The binder covered a surface of a rhodanese domain-containing protein from Pseudomonadota, made up of a short helix, a strand and their flanking loops near the C-terminus, together with a neighbouring glutamate. All structures and binding effects described here were computed, and none of the binders was made or assayed.

Target sequence: MMADAQEAPGQIDYAGFQALTAEAAPHRQARLVQIETFNDMRAEPGTLVIDARSAEAFALGHIEGAVNLNFADFTEEKLAKVIGSKDRRILIYCNNNFTDNVAPVMLKRAPLALNIATYVNLYGYGYQNVYELDGAYSFSDPRMNWAGAEG

Starting minibinder, 72 residues: SMEELASQFTEEELMKYFMGAERRFMEALRETEREPGLENATEKQRRRLMGLEANMMRNLALLMIKMEQDAQ

The two are predicted to dock like this:
């Protein structure tokens, strides 16, 4: 008989992360939104656009109106300070939503897109009114509303 | 390419996008002017203005390209 050799998780919980990604996957699939819907939501009062890229990348260019919180700073306290209520509508986007593949939107490997990590973290911290930009666009696409110096 | 991108939209759509981008830039500019002079603007405010201006100029370029395409 195979025995479950897993220890109690402590402060680092690989199996818990696997469970969170499995739970989040269907939630995310239902909340991928095309650019037109993304923009309609962005225009609604109270919606927050979070950019989890580095402060340096954000300074070079980002979707206008987005708030930067580096993924490395996703903690209970910092998320609460930026977002406030657990039911606040959140929109996310990351590098892999752009086709340009130049700084500040360098392409990451698809299974390692920052979109995934950001979504799972928001979900796991209880911020579940979250939507993710679906698709890839040039930052020159007029629907993107890119606020950044020319690359 | 900008030509390929412009071809995906109508002149009317690109005009609306340009006007929206111009509005956002002008609003940000007015907010900065309520502070004493542009030389007192924070680096963050200056980067925001430059980014919004660049976005407005890209939208204008797309509109102009589209107008040329439609004139052919």
């Amino acid at each position: 008989m195979m025995a479950d050799a897993q220890e109690a998780p402590g402060q680092i919980d690989y199996a818990g992360f696997q469970a969170l990604t499995a739970e989040a996957a269907p939630h995310r699939q239902a909340r991928l939104v095309q650019i037109e819907t993304f923009n309609d939501m962005r225009a609604e009062p109270g919606t927050l656009v979070i950019d989890a890229r580095s402060a340096e990348a954000f300074a070079l260019g980002h979707i206008e109106g987005a708030v930067n919180l580096n993924f490395a700073d996703f903690t209970e306290e910092k998320l609460a300070k930026v977002i406030g209520s657990k039911d606040r509508r959140i929109l996310i986007y990351c590098n892999n939503n752009f086709t340009d593949n130049v700084a500040p939107v360098m392409l990451k490997r698809a299974p390692l897109a920052l979109n995934i990590a950001t979504y799972v973290n928001l979900y796991g911290y209880g911020y579940q009114n979250v939507y993710e930009l679906d698709g890839a666009y040039s930052f020159s696409d007029p629907r993107m509303n890119w606020a950044g110096a020319e690359g | 390419s900008m030509e390929e991108l412009a071809s995906q939209f109508t002149e009317e759509e690109l005009m609306k996008y340009f006007m929206g981008a111009e509005r956002r830039f002008m609003e940000a500019l007015r907010e900065t002017e309520r502070e004493p002079g542009l030389e007192n603007a924070t680096e963050k405010q200056r980067r925001r203005l430059m980014g919004l201006e660049a976005n407005m100029m890209r939208n204008l370029a797309l509109l102009m390209i589209k107008m040329e395409q439609d004139a052919q």

Binder residues Phe9, Tyr17 and Leu62 gathered around target Pro142, and Leu5 lay against target Ser140 and Asp141. From the binder's third helix, Asn55 met target Trp146, while Arg58 hydrogen-bonded to the target backbone at Trp146 and Gly148. Binder Arg24 and Arg48 formed salt bridges with target Glu64. Each candidate was made from, and compared with, the best binder so far, termed the parent sequence.

The first candidate had glycine in place of Ala54, which grazed target Gly148 and Ala149, and tyrosine in place of Asn55, beside target Trp146. It was predicted to bind worse. The tyrosine hydrogen-bonded to target Asn145 and the Pro142 backbone, but binder Arg58 lost its bond to target Gly148, which may have outweighed that gain.

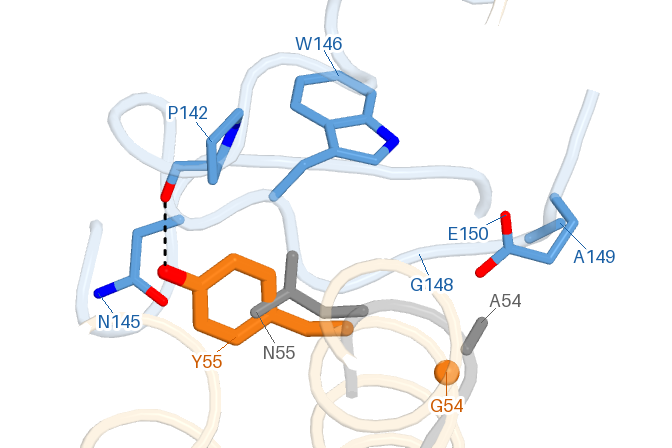
Gly54 and Tyr55 near target Pro142, Asn145, Trp146 and Glu150, with old side chains gray, new ones orange and target residues blue. Throughout, dashed lines are the polar contacts of just the one model drawn; the text counts only contacts that most of the models share.

The second candidate put lysine in place of Arg24, the partner of target Glu64, and asparagine in place of Gly51, alongside the target strand. Phenylalanine and tryptophan replaced Asn59 and Leu62, both by target Pro142. Predicted affinity fell sharply, and no reliable complex emerged. The larger side chains may have crowded a close-fitting helix face.

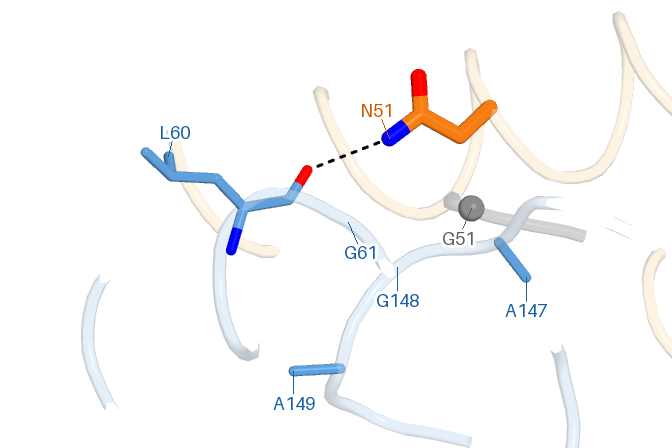
Asparagine in place of Gly51, near target Ala147, Gly148 and Ala149.

Next came glutamine in place of Tyr17, which rested on target Pro142 and Arg143, and glutamate in place of the strand-binding Arg58. This candidate was predicted to bind much worse and could not be placed with confidence. Glutamate cannot donate hydrogen bonds to backbone carbonyls as arginine does, a plausible contributor.

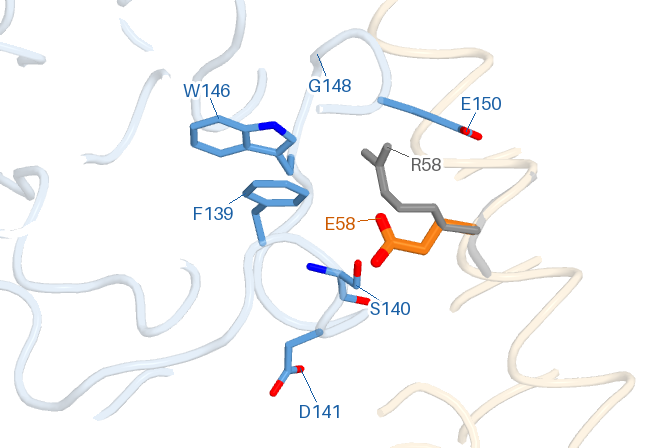
Glutamate in place of Arg58, overlaid on the parent pose near target Ser140, Trp146 and Gly148.

The fourth candidate carried methionine in place of Leu5, by target Ser140, and glutamine in place of Arg47, which skimmed target Ala59. Glutamine and isoleucine replaced Arg24 and Leu52, both against target Glu64. Predicted affinity dropped steeply, leaving the binding mode uncertain. Weaker charge pairing around that glutamate was one possible cause.

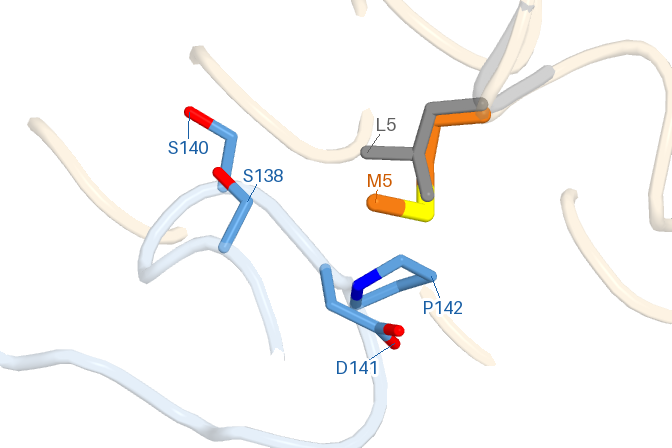
Methionine in place of Leu5, overlaid on the parent pose near target Ser140 and Asp141.

The fifth candidate had tyrosine in place of Asn55, on target Trp146, and threonine in place of Asn59, at the edge of target Pro142. Arginine and glutamate replaced Lys16 and Lys44, neither in steady contact. It was predicted to bind better and became the parent sequence. Tyr55 lay across target Pro142, Asn145 and Trp146, hydrogen-bonding to Asn145 and the Pro142 backbone. Binder Arg47 settled onto target Ala59, and Arg24 now bonded to target Asn145. The ring probably filled space that asparagine could not, although the first candidate showed that tyrosine did not guarantee a gain.

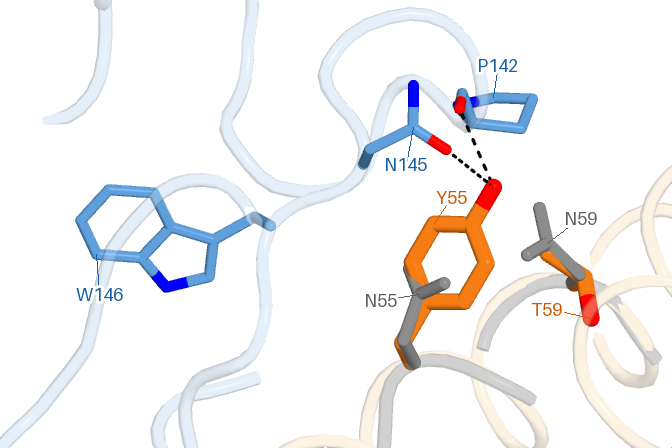
Tyr55 and Thr59 in place of asparagines, near target Pro142, Asn145 and Trp146.

Glutamine was then put in place of Tyr17, tyrosine in place of Arg47, lysine in place of Arg48 and aspartate in place of Arg58. The original residues touched target Pro142, Ala59, Glu64 and the strand, respectively. Predicted affinity fell greatly, with no dependable pose. An acidic residue at binder position 58 again seemed poorly matched to the target backbone.

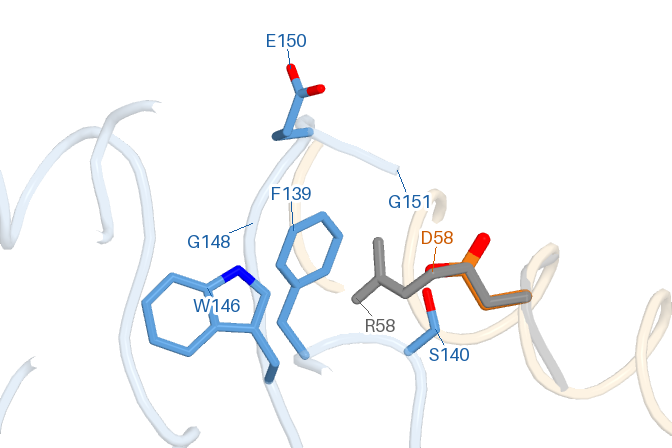
Aspartate in place of Arg58, overlaid on the parent pose near target Ser140, Trp146 and Gly148.

The seventh candidate combined methionine in place of Leu14, marginal to target Pro142, with proline, tyrosine and lysine in place of Arg24, Arg47 and Arg58, which met target Asn145, Ala59 and the strand. It was predicted to bind far worse, and its position was unresolved. Proline may have distorted the second helix, and lysine lacks arginine's broad hydrogen-bonding head.

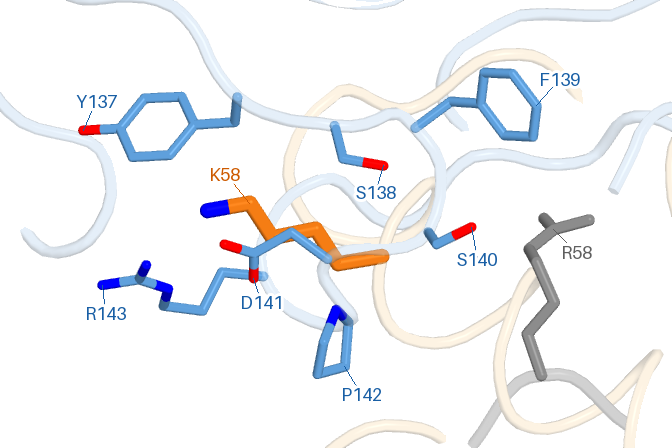
Lysine in place of Arg58, overlaid on the parent pose near target Phe139, Ser140 and Asp141.

In the eighth candidate, aspartate stood in place of Arg24, a partner of target Asn145, while serine, tryptophan and tyrosine replaced Gly51, Tyr55 and Arg58, all facing the target strand. Predicted affinity fell heavily, and no convincing interface formed. Bulkier rings and the loss of arginine's backbone bonds could both have contributed.

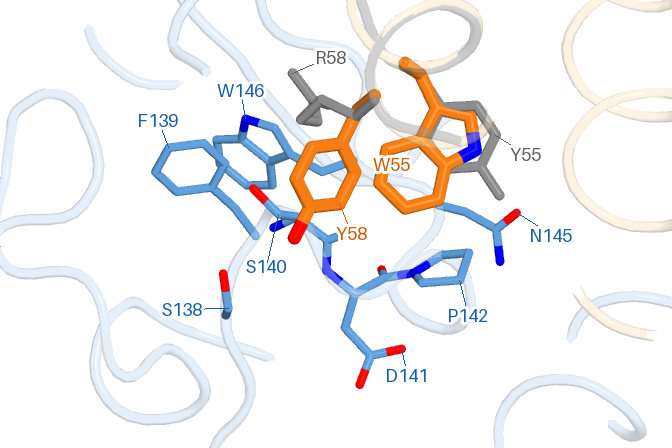
Trp55 and Tyr58, overlaid on the parent pose near target Ser140, Pro142 and Trp146.

The ninth candidate had valine in place of Phe9, which covered target Pro142 and Arg143, and tyrosine in place of Thr59, which brushed that proline. Leucine and glutamate replaced Arg24 and Arg47, by target Asn145 and Ala59. It was predicted to bind much worse, without a trustworthy pose. The fit around the proline may have been loosened on one side and crowded on the other.

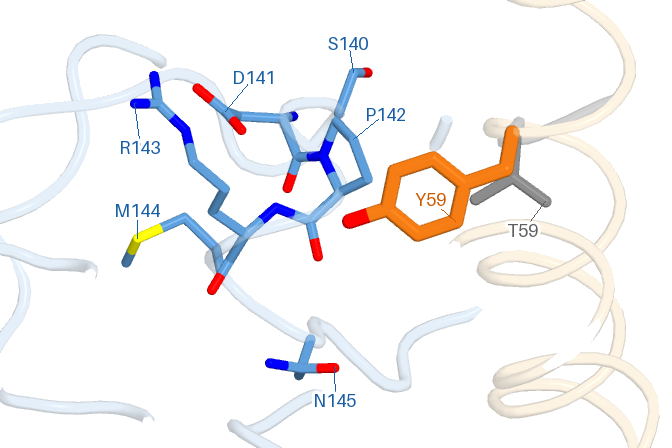
Tyrosine in place of Thr59, overlaid on the parent pose near target Pro142 and Arg143.

Threonine in place of Met2 and tyrosine in place of Leu14 next altered faint contacts with target Ser140 and Pro142. Serine and tryptophan also replaced Arg24 and Arg47, by target Asn145 and Ala59. Predicted affinity fell sharply. The complex was too uncertain to assign a cause.

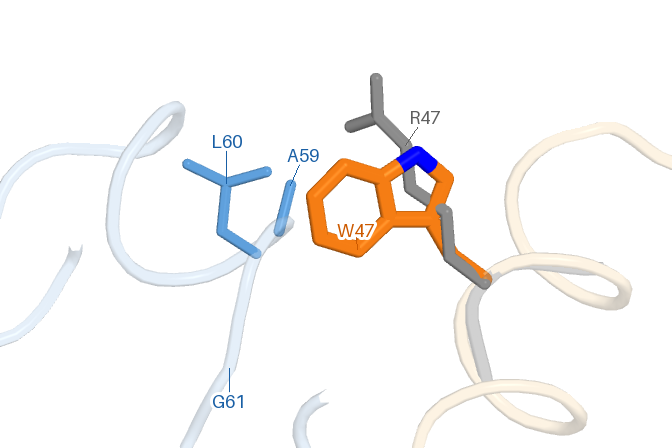
Tryptophan in place of Arg47, overlaid on the parent pose near target Ala59, Leu60 and Gly61.

The eleventh candidate carried phenylalanine in place of Leu14, near target Pro142, with asparagine, isoleucine and tyrosine in place of Arg24, Arg47 and Arg48, which engaged target Asn145, Ala59 and Glu64. It was predicted to bind far worse and had no clear binding mode. Removing so much positive charge probably suited the region around the glutamate poorly.

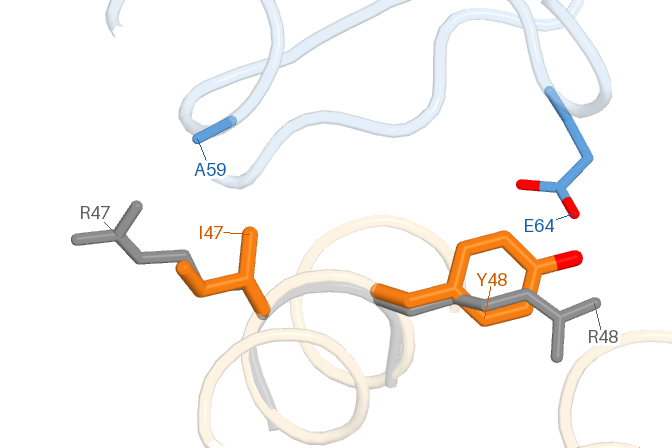
Ile47 and Tyr48, overlaid on the parent pose near target Ala59 and Glu64.

The twelfth candidate had methionine in place of Leu52, against target Glu64, and alanine in place of Leu62, against target Pro142. Predicted affinity dropped greatly, and the placement was unreliable. Alanine was probably too short to cover the proline, though its effect was not separated from that of methionine.

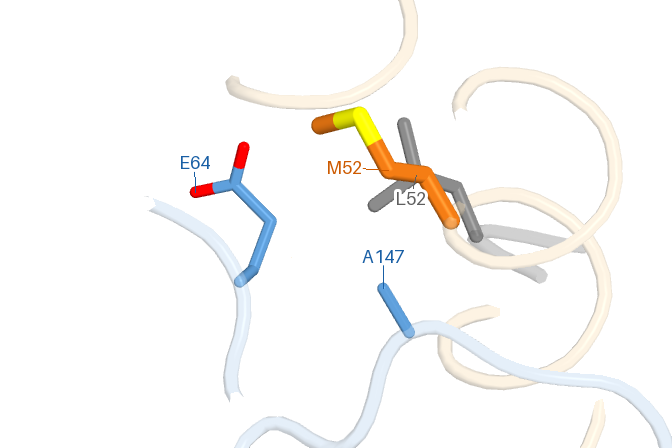
Methionine in place of Leu52, near target Glu64 and Ala147.

Serine was next put in place of Gly51, beside the target strand, and asparagine in place of Tyr55, which spanned target Pro142, Asn145 and Trp146. Glycine and phenylalanine replaced the noncontacting Ser7 and Leu38. The candidate was predicted to bind much worse. Ser51 met target Ala147 and bonded to the Gly148 backbone, but Asn55 hardly reached the target, Arg47 left target Ala59, and Arg58 lost its bond to target Gly148. Losing the ring probably mattered, and serine may have competed with Arg58.

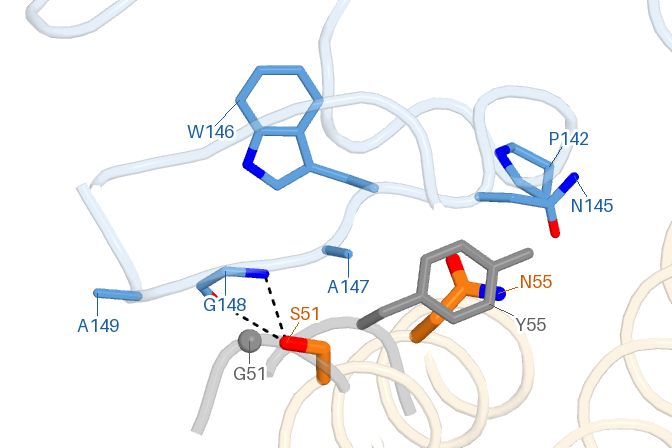
Ser51 and Asn55 near target Asn145, Trp146, Ala147 and Gly148.

The fourteenth candidate had phenylalanine in place of Tyr17, on target Pro142, and methionine in place of Arg47, on target Ala59. Predicted affinity fell steeply. Phe17 kept the proline contact and Gly51 gained a backbone hydrogen bond to target Gly148, while Met47 only grazed target Ala59 and Arg58 left target Gly151. These modest shifts did not explain so large a loss.

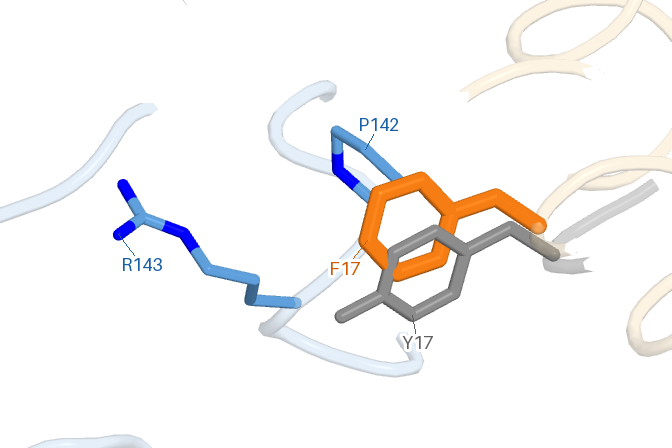
Phenylalanine in place of Tyr17, near target Pro142 and Arg143.

Tyrosine in place of Phe9, the loop residue over target Pro142 and Arg143, was paired with alanine in place of Leu14, at the proline's edge. This candidate was predicted to bind worse. Tyr9 hydrogen-bonded to target Asp141 and Arg143, but Ala14 made no steady contact, Tyr55 lost its bond to target Asn145, and Arg58 left target Gly151. The new polar bonds perhaps did not repay the lost packing.

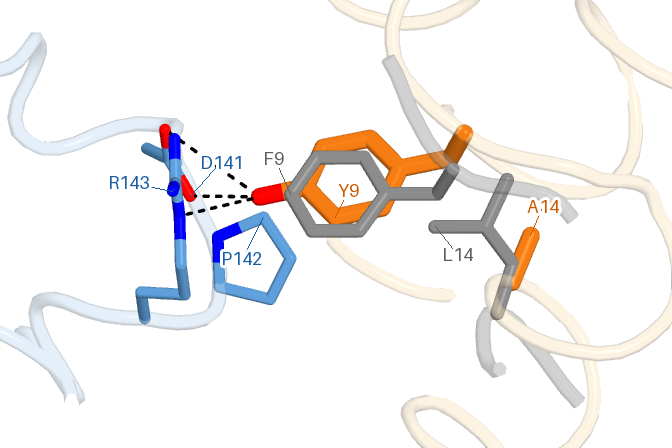
Tyr9 and Ala14 near target Asp141, Pro142 and Arg143.

The sixteenth candidate put tyrosine and histidine in place of Arg48 and Leu52, both at target Glu64, and lysine and phenylalanine in place of Ala54 and Tyr55, along the target strand. Predicted affinity fell heavily, with no credible complex. Loss of the salt bridge and of the Tyr55 hydroxyl offered a likely explanation.

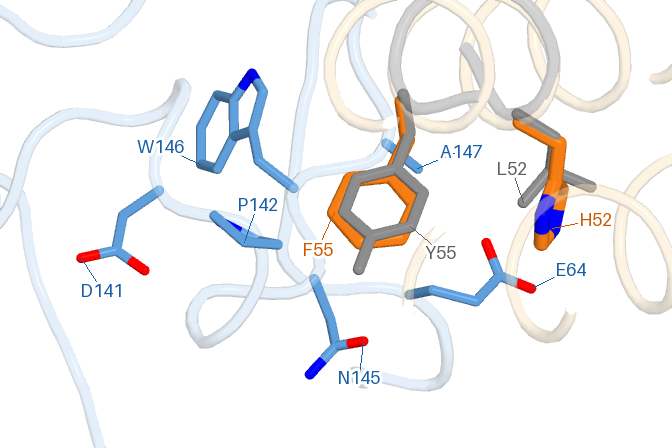
His52 and Phe55, overlaid on the parent pose near target Glu64, Pro142 and Trp146.

Glutamine in place of Leu14, which lightly touched target Pro142, then accompanied leucine in place of Arg47, on target Ala59. The candidate was predicted to bind far worse, and its pose was undetermined. Every replacement of Arg47 had coincided with a large loss, suggesting a role for its length or charge, though none was tested alone.

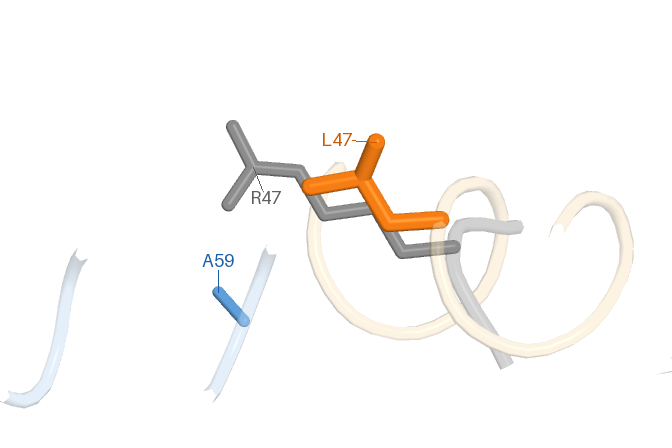
Leucine in place of Arg47, near target Ala59.

The eighteenth candidate had leucine in place of Gln8, which skimmed target Arg143, and valine in place of Phe9, over target Pro142 and Arg143. Predicted affinity fell sharply, without a well-defined interface. Valine probably could not reach the surface that the aromatic ring had covered.

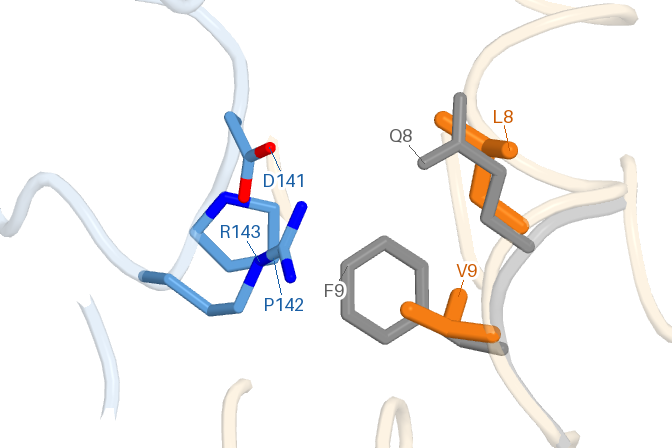
Leu8 and Val9, overlaid on the parent pose near target Asp141, Pro142 and Arg143.

The nineteenth candidate carried glycine in place of Ala54, close to target Gly148 and Ala149, and glutamate in place of the noncontacting Asp70. Predicted affinity rose, and both substitutions were kept. Binder Met57 now rested on target Glu150, although Tyr55 lost its bond to target Asn145 and Arg58 left target Gly151. Removing a methyl group may have let the target loop approach the helix. Any such benefit depended on context, since Gly54 and Tyr55 together had lowered predicted affinity in the first candidate, and a contribution from Glu70 could not be excluded.

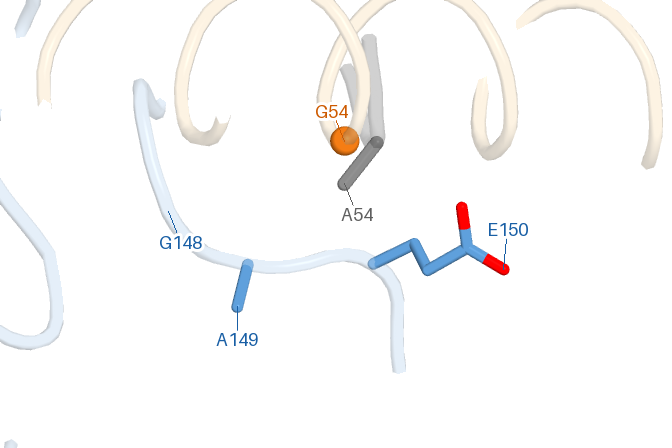
Glycine in place of Ala54, near target Gly148, Ala149 and Glu150.

This candidate was the best overall and was predicted to bind far better than the starting design, with a confidently modelled interface. It had acquired Arg16, Glu44, Gly54, Tyr55, Thr59 and Glu70.

Final sequence: SMEELASQFTEEELMRYFMGAERRFMEALRETEREPGLENATEEQRRRLMGLEGYMMRTLALLMIKMEQEAQ

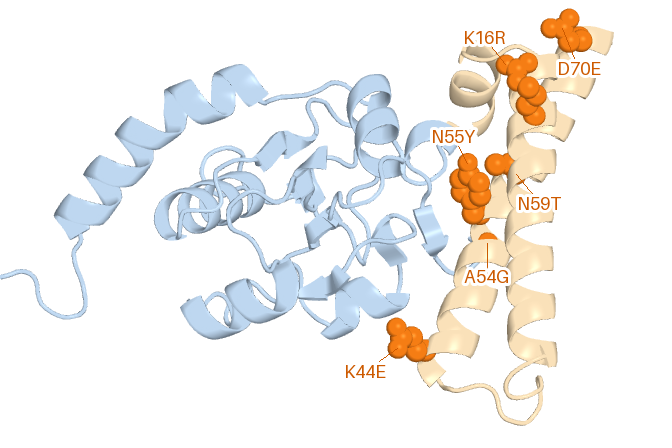
The final complex, with the target pale blue, the binder pale orange and side chains that differ from the start as orange spheres.

Overall, the predictions favored a binder that surrounded target Pro142 with aromatic and aliphatic side chains, supplied by Phe9, Tyr17 and Leu62, with Leu5 alongside. Along the target strand, they favored a hydroxyl-bearing ring at binder position 55, arginine at 58 for backbone hydrogen bonds, and small residues at 51 and 54, with Met57 against target Glu150. Binder Arg48 and Leu52 suited target Glu64, and Arg47 suited target Ala59. Candidates that replaced Arg24, Arg47, Arg48 or Arg58, shortened Phe9 or Leu62, enlarged Gly51 or put a ring at position 59 were all predicted to bind far worse. Because substitutions always came in groups, these preferences remained inferences from combined changes.